# Nanobody design against a bacterial SufE-like protein

The target is a bacterial SufE-like protein, probably involved in Fe-S center assembly.

Target sequence: MASWEQLFRHLVQQAKSLPEYPAECRDDDHLVGGCEAKVWLWLDTSDVEAVVIRFDSESRIVRGLLALLQQRLDGCPVAEIAAFDIDAFYRAEGLDNALSPSRSNGLYQVAKTLKLRVVQHRT

Starting nanobody, numbered sequentially along the chain: QVQLVQSGGGLVQAGGSLRLSCAASVRLSSIAIMGWYRQAPGKQRELVADIFKDGNTEYADSGKGRFTISRDNAKNTVYLQMNRLKPEDTAVYYCHADELEYLFRTAWGQGTQVTVSS

Co-folded model of the target and the binder:
Amino acid sequence: MASWEQLFRHLVQQAKSLPEYPAECRDDDHLVGGCEAKVWLWLDTSDVEAVVIRFDSESRIVRGLLALLQQRLDGCPVAEIAAFDIDAFYRAEGLDNALSPSRSNGLYQVAKTLKLRVVQHRT
Amino acid sequence: QVQLVQSGGGLVQAGGSLRLSCAASVRLSSIAIMGWYRQAPGKQRELVADIFKDGNTEYADSGKGRFTISRDNAKNTVYLQMNRLKPEDTAVYYCHADELEYLFRTAWGQGTQVTVSS
């Protein structure tokens, strides 16, 4: 990744590809804890071989990050999501070159919450 | 934590102009993207305009050609110049900023009412 400015512009474009979030689930039960910007997470684990993942956030930059994560994991088996290597993802998307760990804490919280809720079969 | 203080706004007749201001509690060089959203009654908050740290700008179609976003780094302030205002521009306008140091951290201003009478 060339620079954080280029990363942020890329993320704004990626935010446009984020699938629509179920409006009725934009509530406190679906919030991801530990994020300063609000992040909602909805899951459908009825097919354990193809989990449906939906995200929402009030920030376009965050929506861009969530779109990258959703593209990587949507439709994956529960077992694959539970074993997901967030550090490898962070490197593959160039986030480790452009951002400090303090800038990325929310992404780790999202990944942690996702892994926990998918094995719990929580919507 | 970044605090954003808005000023400007108010009541204006259609065809008129307003300039909104948003002052940040930190230097603009520490902000990755800063700009404006608006929310009309019963509608979702929508993008109006953004300016990136590198100076690139982005405009929503609804205000393109009529609205100009700019900044004054010495004053840590971003401006939205709104010309040829229409009643459809009536909304609460919110300044926002995404910080460089905190990826999941977005600051919002308190909101400024803009009312365009026909």
């Amino acid at each position: 990744m060339a620079s954080w400015e280029q990363l942020f512009r890329h993320l704004v474009q990626q935010a446009k590809s984020l699938p629509e979030y179920p409006a009725e689930c934009r509530d406190d039960d679906h919030l991801v804890g530990g994020c300063e910007a609000k992040v909602w997470l909805w899951l459908d684990t009825s097919d354990v071989e193809a989990v449906v993942i939906r995200f929402d956030s009030e920030s376009r930059i965050v929506r861009g990050l969530l779109a990258l994560l959703q593209q990587r994991l949507d439709g994956c088996p529960v077992a694959e999501i539970a074993a997901f290597d967030i550090d490898a993802f962070y490197r593959a998307e160039g986030l480790d070159n452009a951002l400090s760990p303090s800038r990325s804490n929310g992404l780790y919280q999202v990944a942690k919450t996702l892994k926990l809720r998918v094995v719990q079969h929580r919507t | 934590q970044v605090q954003l203080v808005q000023s400007g706004g108010g009541l204006v007749q259609a065809g008129g102009s307003l300039r909104l201001s948003c002052a940040a509690s930190v230097r603009l060089s520490s902000i990755a993207i800063m700009g404006w959203y608006r929310q009309a009654p019963g509608k979702q908050r929508e993008l109006v305009a953004d300016i990136f740290k590198d100076g690139n700008t982005e405009y929503a179609d609804s205000g393109k050609g009529r609205f100009t976003i700019s900044r004054d780094n010495a004053k840590n302030t971003v401006y939205l110049q709104m010309n040829r205002l229409k009643p459809e521009d009536t909304a609460v306008y919110y300044c926002h900023a995404d910080e460089l140091e905190y990826l999941f951290r977005t600051a919002w201003g308190q909101g400024t009412q803009v009312t365009v009478s026909s």

All structures and binding outcomes described here are computed predictions, not measurements.

## N56T/T106N

The first mutant changes the binder's N56 in CDR2 and T106 in CDR3. Neither has contacts to describe, because the starting design cannot be placed reliably on the target.

Predicted affinity rises sharply, and this mutant becomes the parent, the design on which further changes are made. T56 rests against target R9 and hydrogen-bonds to it, while N106 meets target S59. Both small polar side chains seem suited to their polar partners, but the gain cannot be assigned to either alone.

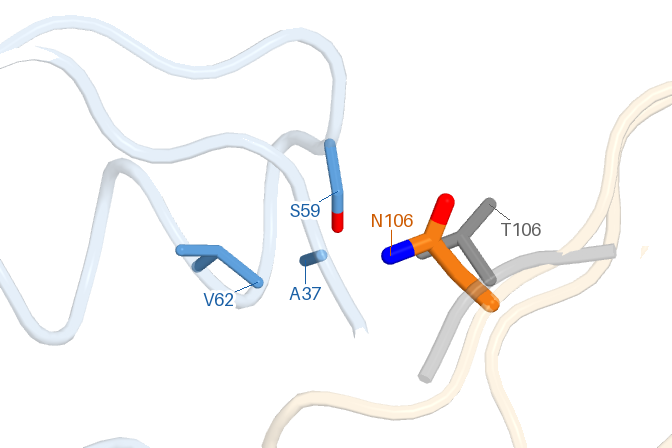
T106N beside target A37, S59 and V62, with the old side chain in gray, the new one in orange and target residues in blue. Throughout, dashed lines are the polar contacts of just the one model drawn; some don't hold up in repeat predictions, and the text doesn't count them.

## F104L/N106G

In CDR3, F104 sits in a largely nonpolar pocket formed by target A37, V39, V62, L65, G106, L107 and V110, and shares a backbone hydrogen bond with A37. Binder N106 touches target S59.

Predicted affinity is far lower, and the parent stays. The mutant has no dependable placement. Leucine may underfill the pocket and glycine may loosen the loop, though this pairing cannot separate the effects.

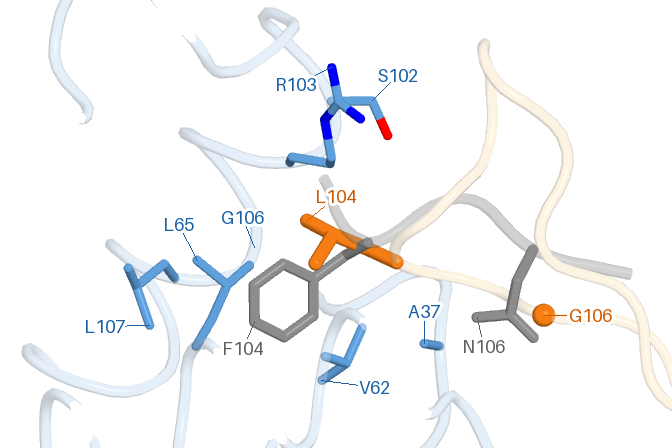
F104L/N106G with target A37, V62, L65, G106 and L107 among the surrounding residues.

## Y102N

The binder's Y102, in CDR3, lies against target R103. With asparagine there, predicted affinity is about the same, and the change is not adopted.

N102 hydrogen-bonds to target E36 and binder L103 reaches target I61, but T56 loses its hold on target R9. These shifts may cancel, and the aromatic ring appears dispensable.

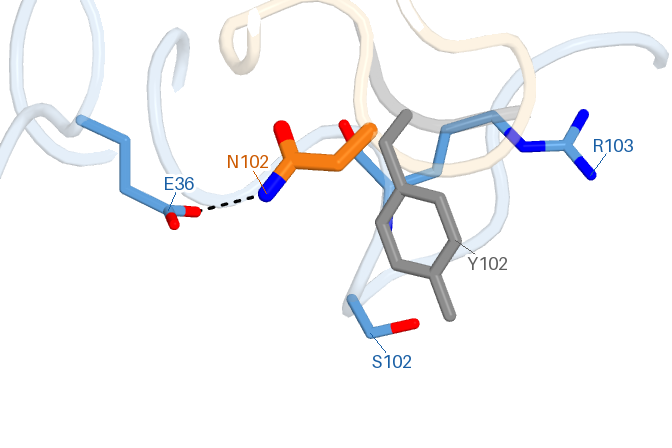
Y102N near target E36, S102 and R103.

## R105K

R105 in CDR3 lies along target E36 and forms a salt bridge with it. Lysine lowers predicted affinity, so arginine stays.

K105 keeps both interactions with E36, while the neighboring F104 loses its packing against target A37. Positive charge alone seems insufficient: arginine's longer reach and broad guanidinium group may hold the loop in a better position.

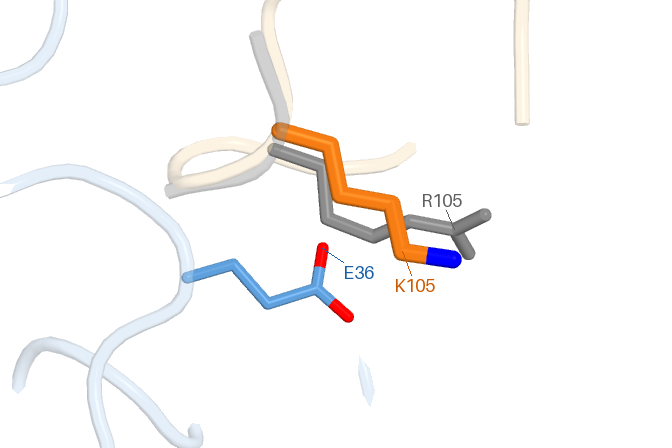
R105K next to target E36.

## D54Y

This change replaces CDR2's D54, which makes a salt bridge with target R9. Predicted affinity is essentially level, and the parent keeps aspartate.

Y54 leans on target W4, and binder I33 gains contact with target F8. The salt bridge is gone, as are F52's contact with target V12 and F104's backbone bond to target A37. New aromatic packing probably just offsets these losses.

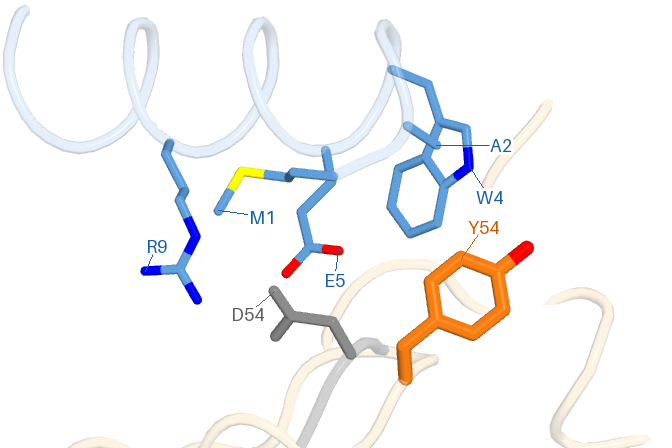
D54Y with target M1, A2, W4, E5 and R9.

## I33L

I33 in CDR1 makes a hydrophobic contact with target I61. Predicted affinity is higher with leucine, and the change is carried forward.

L33 touches the same residue, and F104's backbone bond to target A37 drops out, so the contacts do not explain the gain. Moving the side chain's branch point away from the backbone may allow an easier fit against I61.

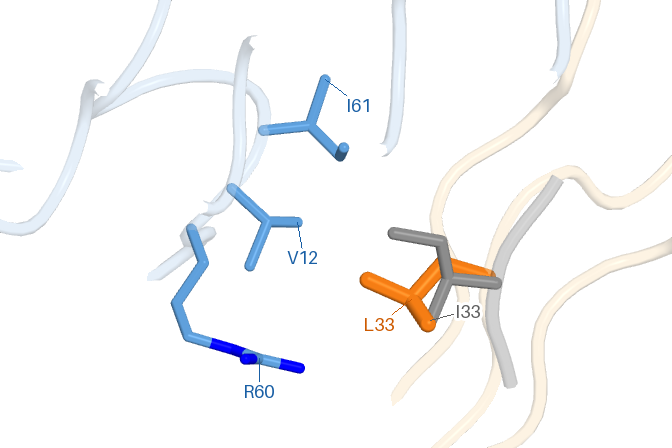
I33L beside target V12, R60 and I61.

## K53I

The binder's K53, in CDR2, only grazes target E5. Predicted affinity falls when it becomes isoleucine, and lysine is retained.

I53 makes fuller contact with E5, and F104 recovers its backbone bond to target A37. The likely cost is chemical: a nonpolar group now lies against an acidic residue, where lysine offers a complementary charge even from a distance.

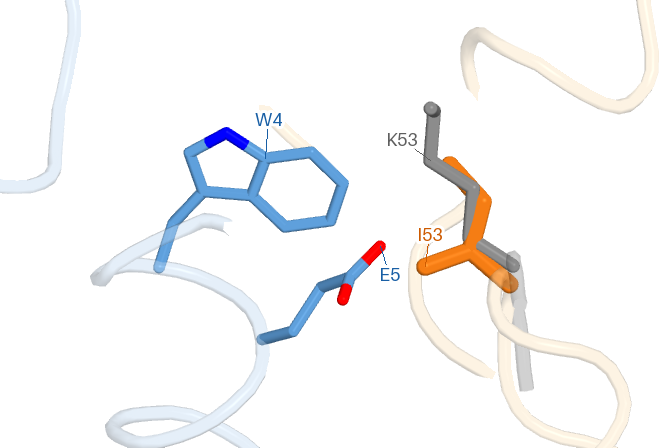
K53I near target W4 and E5.

## D50K/F104Y

D50 in CDR2 forms a salt bridge with target R60, and F104 occupies the pocket around target V39, V62 and L65. Changing both brings a steep fall in predicted affinity, and neither change is kept.

No reliable binding arrangement emerges. Lysine would set a positive charge against R60, and tyrosine would push a hydroxyl into nonpolar surroundings. Either or both could be responsible.

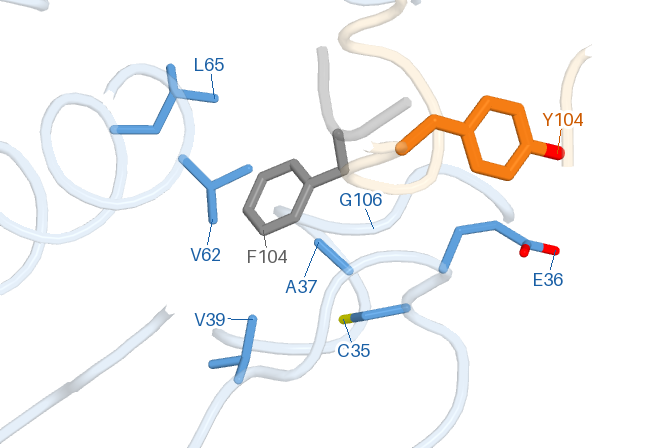
F104Y among target C35, E36, A37, V39, V62, L65 and G106.

## A32Y/E101D

A32 in CDR1 touches target F8, while E101 in CDR3 just brushes target S100. The mutant's predicted affinity is lower than the parent's, and it is set aside.

Y32 spreads across target E5, F8 and I61. D101 contacts target W4 and forms a salt bridge with target R103, and binder L103 gains a backbone bond to R103 and contact with target S104. However, L33 leaves target I61, and framework residues Y37 and L47 lose target R60. The new contacts may pull the binder out of a better seating, though neither change is tested alone.

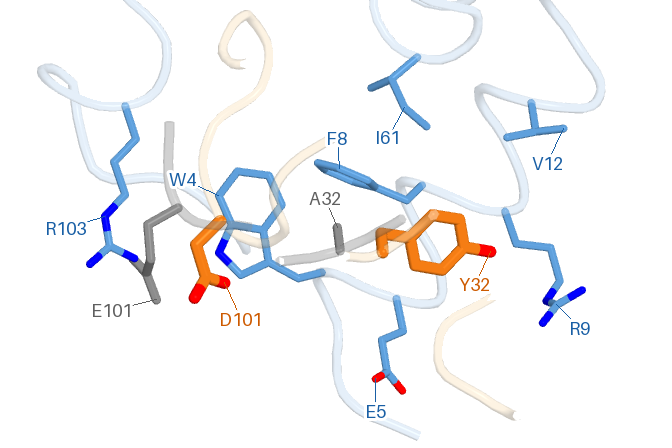
A32Y/E101D with target W4, E5, F8, I61 and R103 among the nearby residues.

## L33I/N106E

Binder L33, against target I61, returns to isoleucine, and N106, against target S59, becomes glutamate. Predicted affinity falls a long way, leaving the parent in place.

I33 still meets I61, while E106 lies against target A37. Binder R45 gains a salt bridge with target E58, and F104 trades packing against A37 for a backbone bond. Framework hydrogen bonds from Y37 to target R60 and from W108 to target E58 disappear. The drop exceeds the earlier difference between isoleucine and leucine, which suggests that N106E contributes, perhaps by bringing a longer, acidic side chain near target E58.

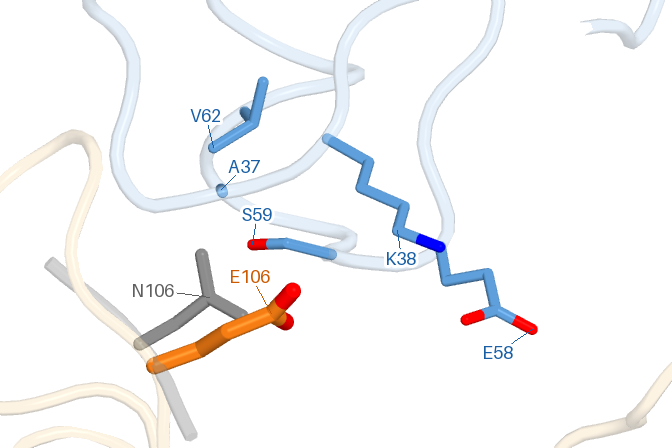
N106E beside target A37, K38, E58, S59 and V62.

## L33Y

Here tyrosine replaces the CDR1 leucine that rests on target I61. Predicted affinity is much lower, and L33 stays.

The binder can no longer be positioned with confidence. A site that accepts leucine or isoleucine probably lacks room for a rigid ring with a polar tip.

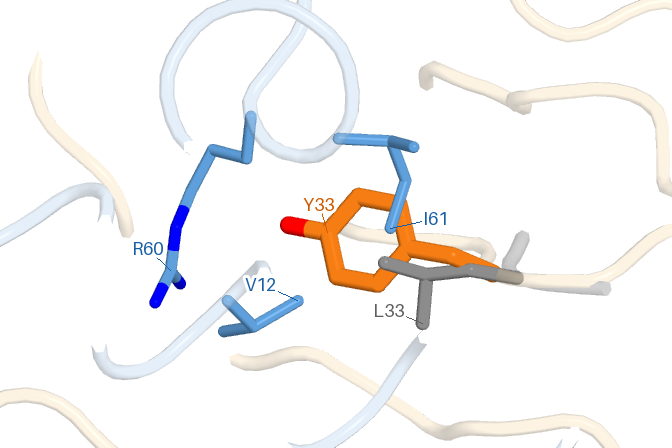
L33Y near target V12, R60 and I61.

## F104L

This time F104, in the pocket running from target A37 to V110, is changed alone. Predicted affinity falls, and the parent keeps phenylalanine.

L104 still contacts target V62, L65, G106 and L107 but no longer reaches A37, V39 or V110. Hydrophobic character without the ring's size appears to leave the pocket partly empty. The larger fall with F104L/N106G suggests that glycine adds its own penalty, although the parents differ at position 33.

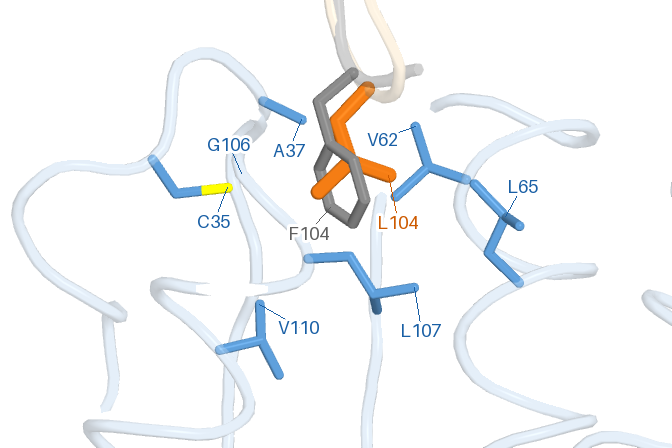
F104L among target C35, A37, V62, L65, G106, L107 and V110.

## D98N

D98 in CDR3 hydrogen-bonds to target S59 and touches target I61. Its amide counterpart gives lower predicted affinity and is not kept.

N98 preserves both interactions. Elsewhere, binder Q1 bonds to target E36, L103 reaches I61, and F104 regains its backbone bond to target A37. But F104 loses packing against target A37 and V110, and binder Y37 loses its bond to target R60. The local contacts do not explain the fall, which may reflect a small shift of the whole interface.

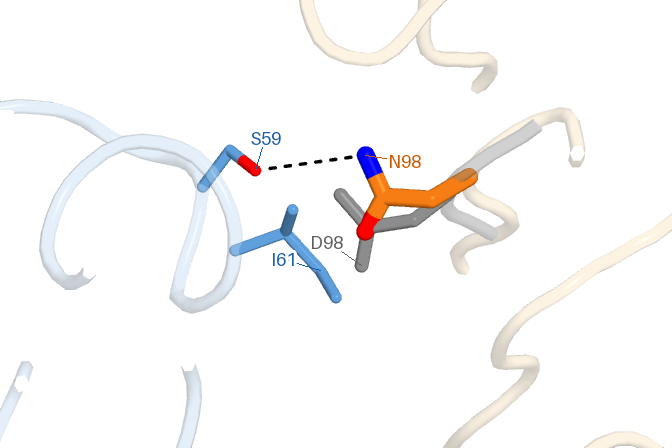
D98N next to target S59 and I61.

## D98T/Y102N

This mutant changes D98, the partner of target S59 and I61, together with Y102, which in this parent only skims target S100 and S102. Predicted affinity rises, and both changes pass into the parent.

T98 keeps the bond to S59 and the contact with I61, while N102 lightly touches target S102 and R103. Binder L103 gains I61, F104 exchanges packing against target A37 for a backbone bond, Y37 touches target R60 without bonding to it, and N106 leaves S59.

Threonine plausibly suits the site by offering a hydroxyl to serine and a methyl to isoleucine. Y102N alone is neutral in an earlier parent, which points toward D98T without ruling out a joint effect.

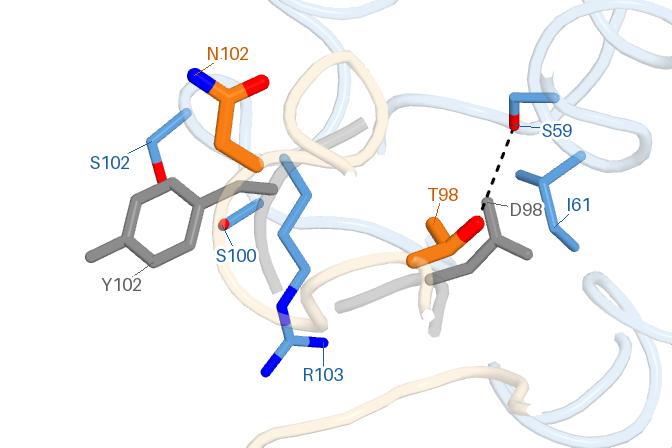
D98T/Y102N with target S59, I61, S100, S102 and R103.

## F52L

F52 in CDR2 lies across a target helix, touching F8, R9 and V12. With leucine, predicted affinity is higher, and the mutant becomes the parent.

L52 covers the same residues. Binder D50 settles against target R60, and binder E58 moves its salt bridge from R60 to target K16 while resting against R60. Y37 loses contact with R60, and T98 with target I61. The smaller side chain may let CDR2 sit more comfortably along the helix and its basic neighbors.

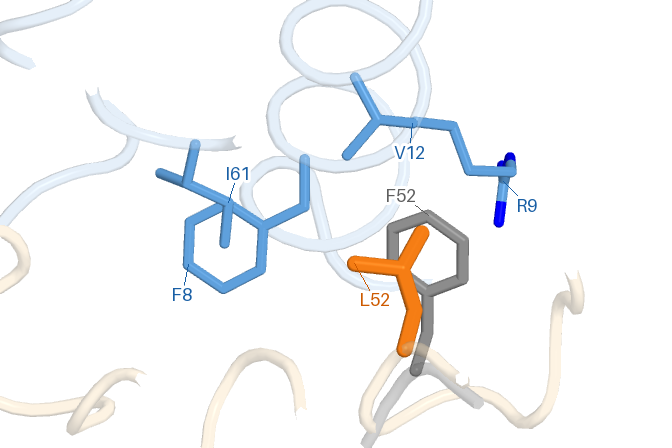
F52L beside target F8, R9, V12 and I61.

## I33L/F52L/N56T/D98T/Y102N/T106N

The best design overall carries these six changes. Its predicted affinity is far higher than the starting nanobody's, and its interface is modelled with confidence.

Final sequence: QVQLVQSGGGLVQAGGSLRLSCAASVRLSSIALMGWYRQAPGKQRELVADILKDGTTEYADSGKGRFTISRDNAKNTVYLQMNRLKPEDTAVYYCHATELENLFRNAWGQGTQVTVSS

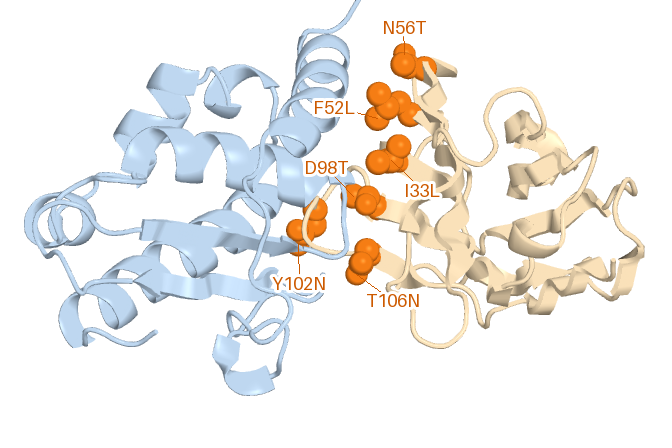
The whole final complex, with the target in pale blue, the binder in pale orange and side chains that differ from the start as orange spheres.

## What this target wants from a binder

The predictions favor phenylalanine at binder position 104, filling the pocket around target V39, V62, L65 and L107. Beside it, they favor R105 against target E36 and a neutral N106, which in the final design hydrogen-bonds to target E58, as does framework W108. Position 98 bonds to target S59 and does best as threonine, tested together with N102. Position 102 does not need a ring.

On the hydrophobic surface of target F8, V12 and I61, medium-sized aliphatic side chains fare best: leucine at binder positions 33 and 52, supported by L100 and L103. Around it, CDR2 supplies complementary charges, with D50, D54 and E58 pairing with target R60, R9 and K16 respectively, and T56 resting on R9. Position 54 also tolerates tyrosine.

The predictions disfavor leucine at 104, tyrosine at 33, isoleucine at 53, asparagine at 98 and lysine at 105. D50K, F104Y, N106G, N106E, A32Y and E101D also warrant caution, though each appears only in a paired change. Added contacts do not reliably raise predicted affinity; matching shape and charge appears to matter more.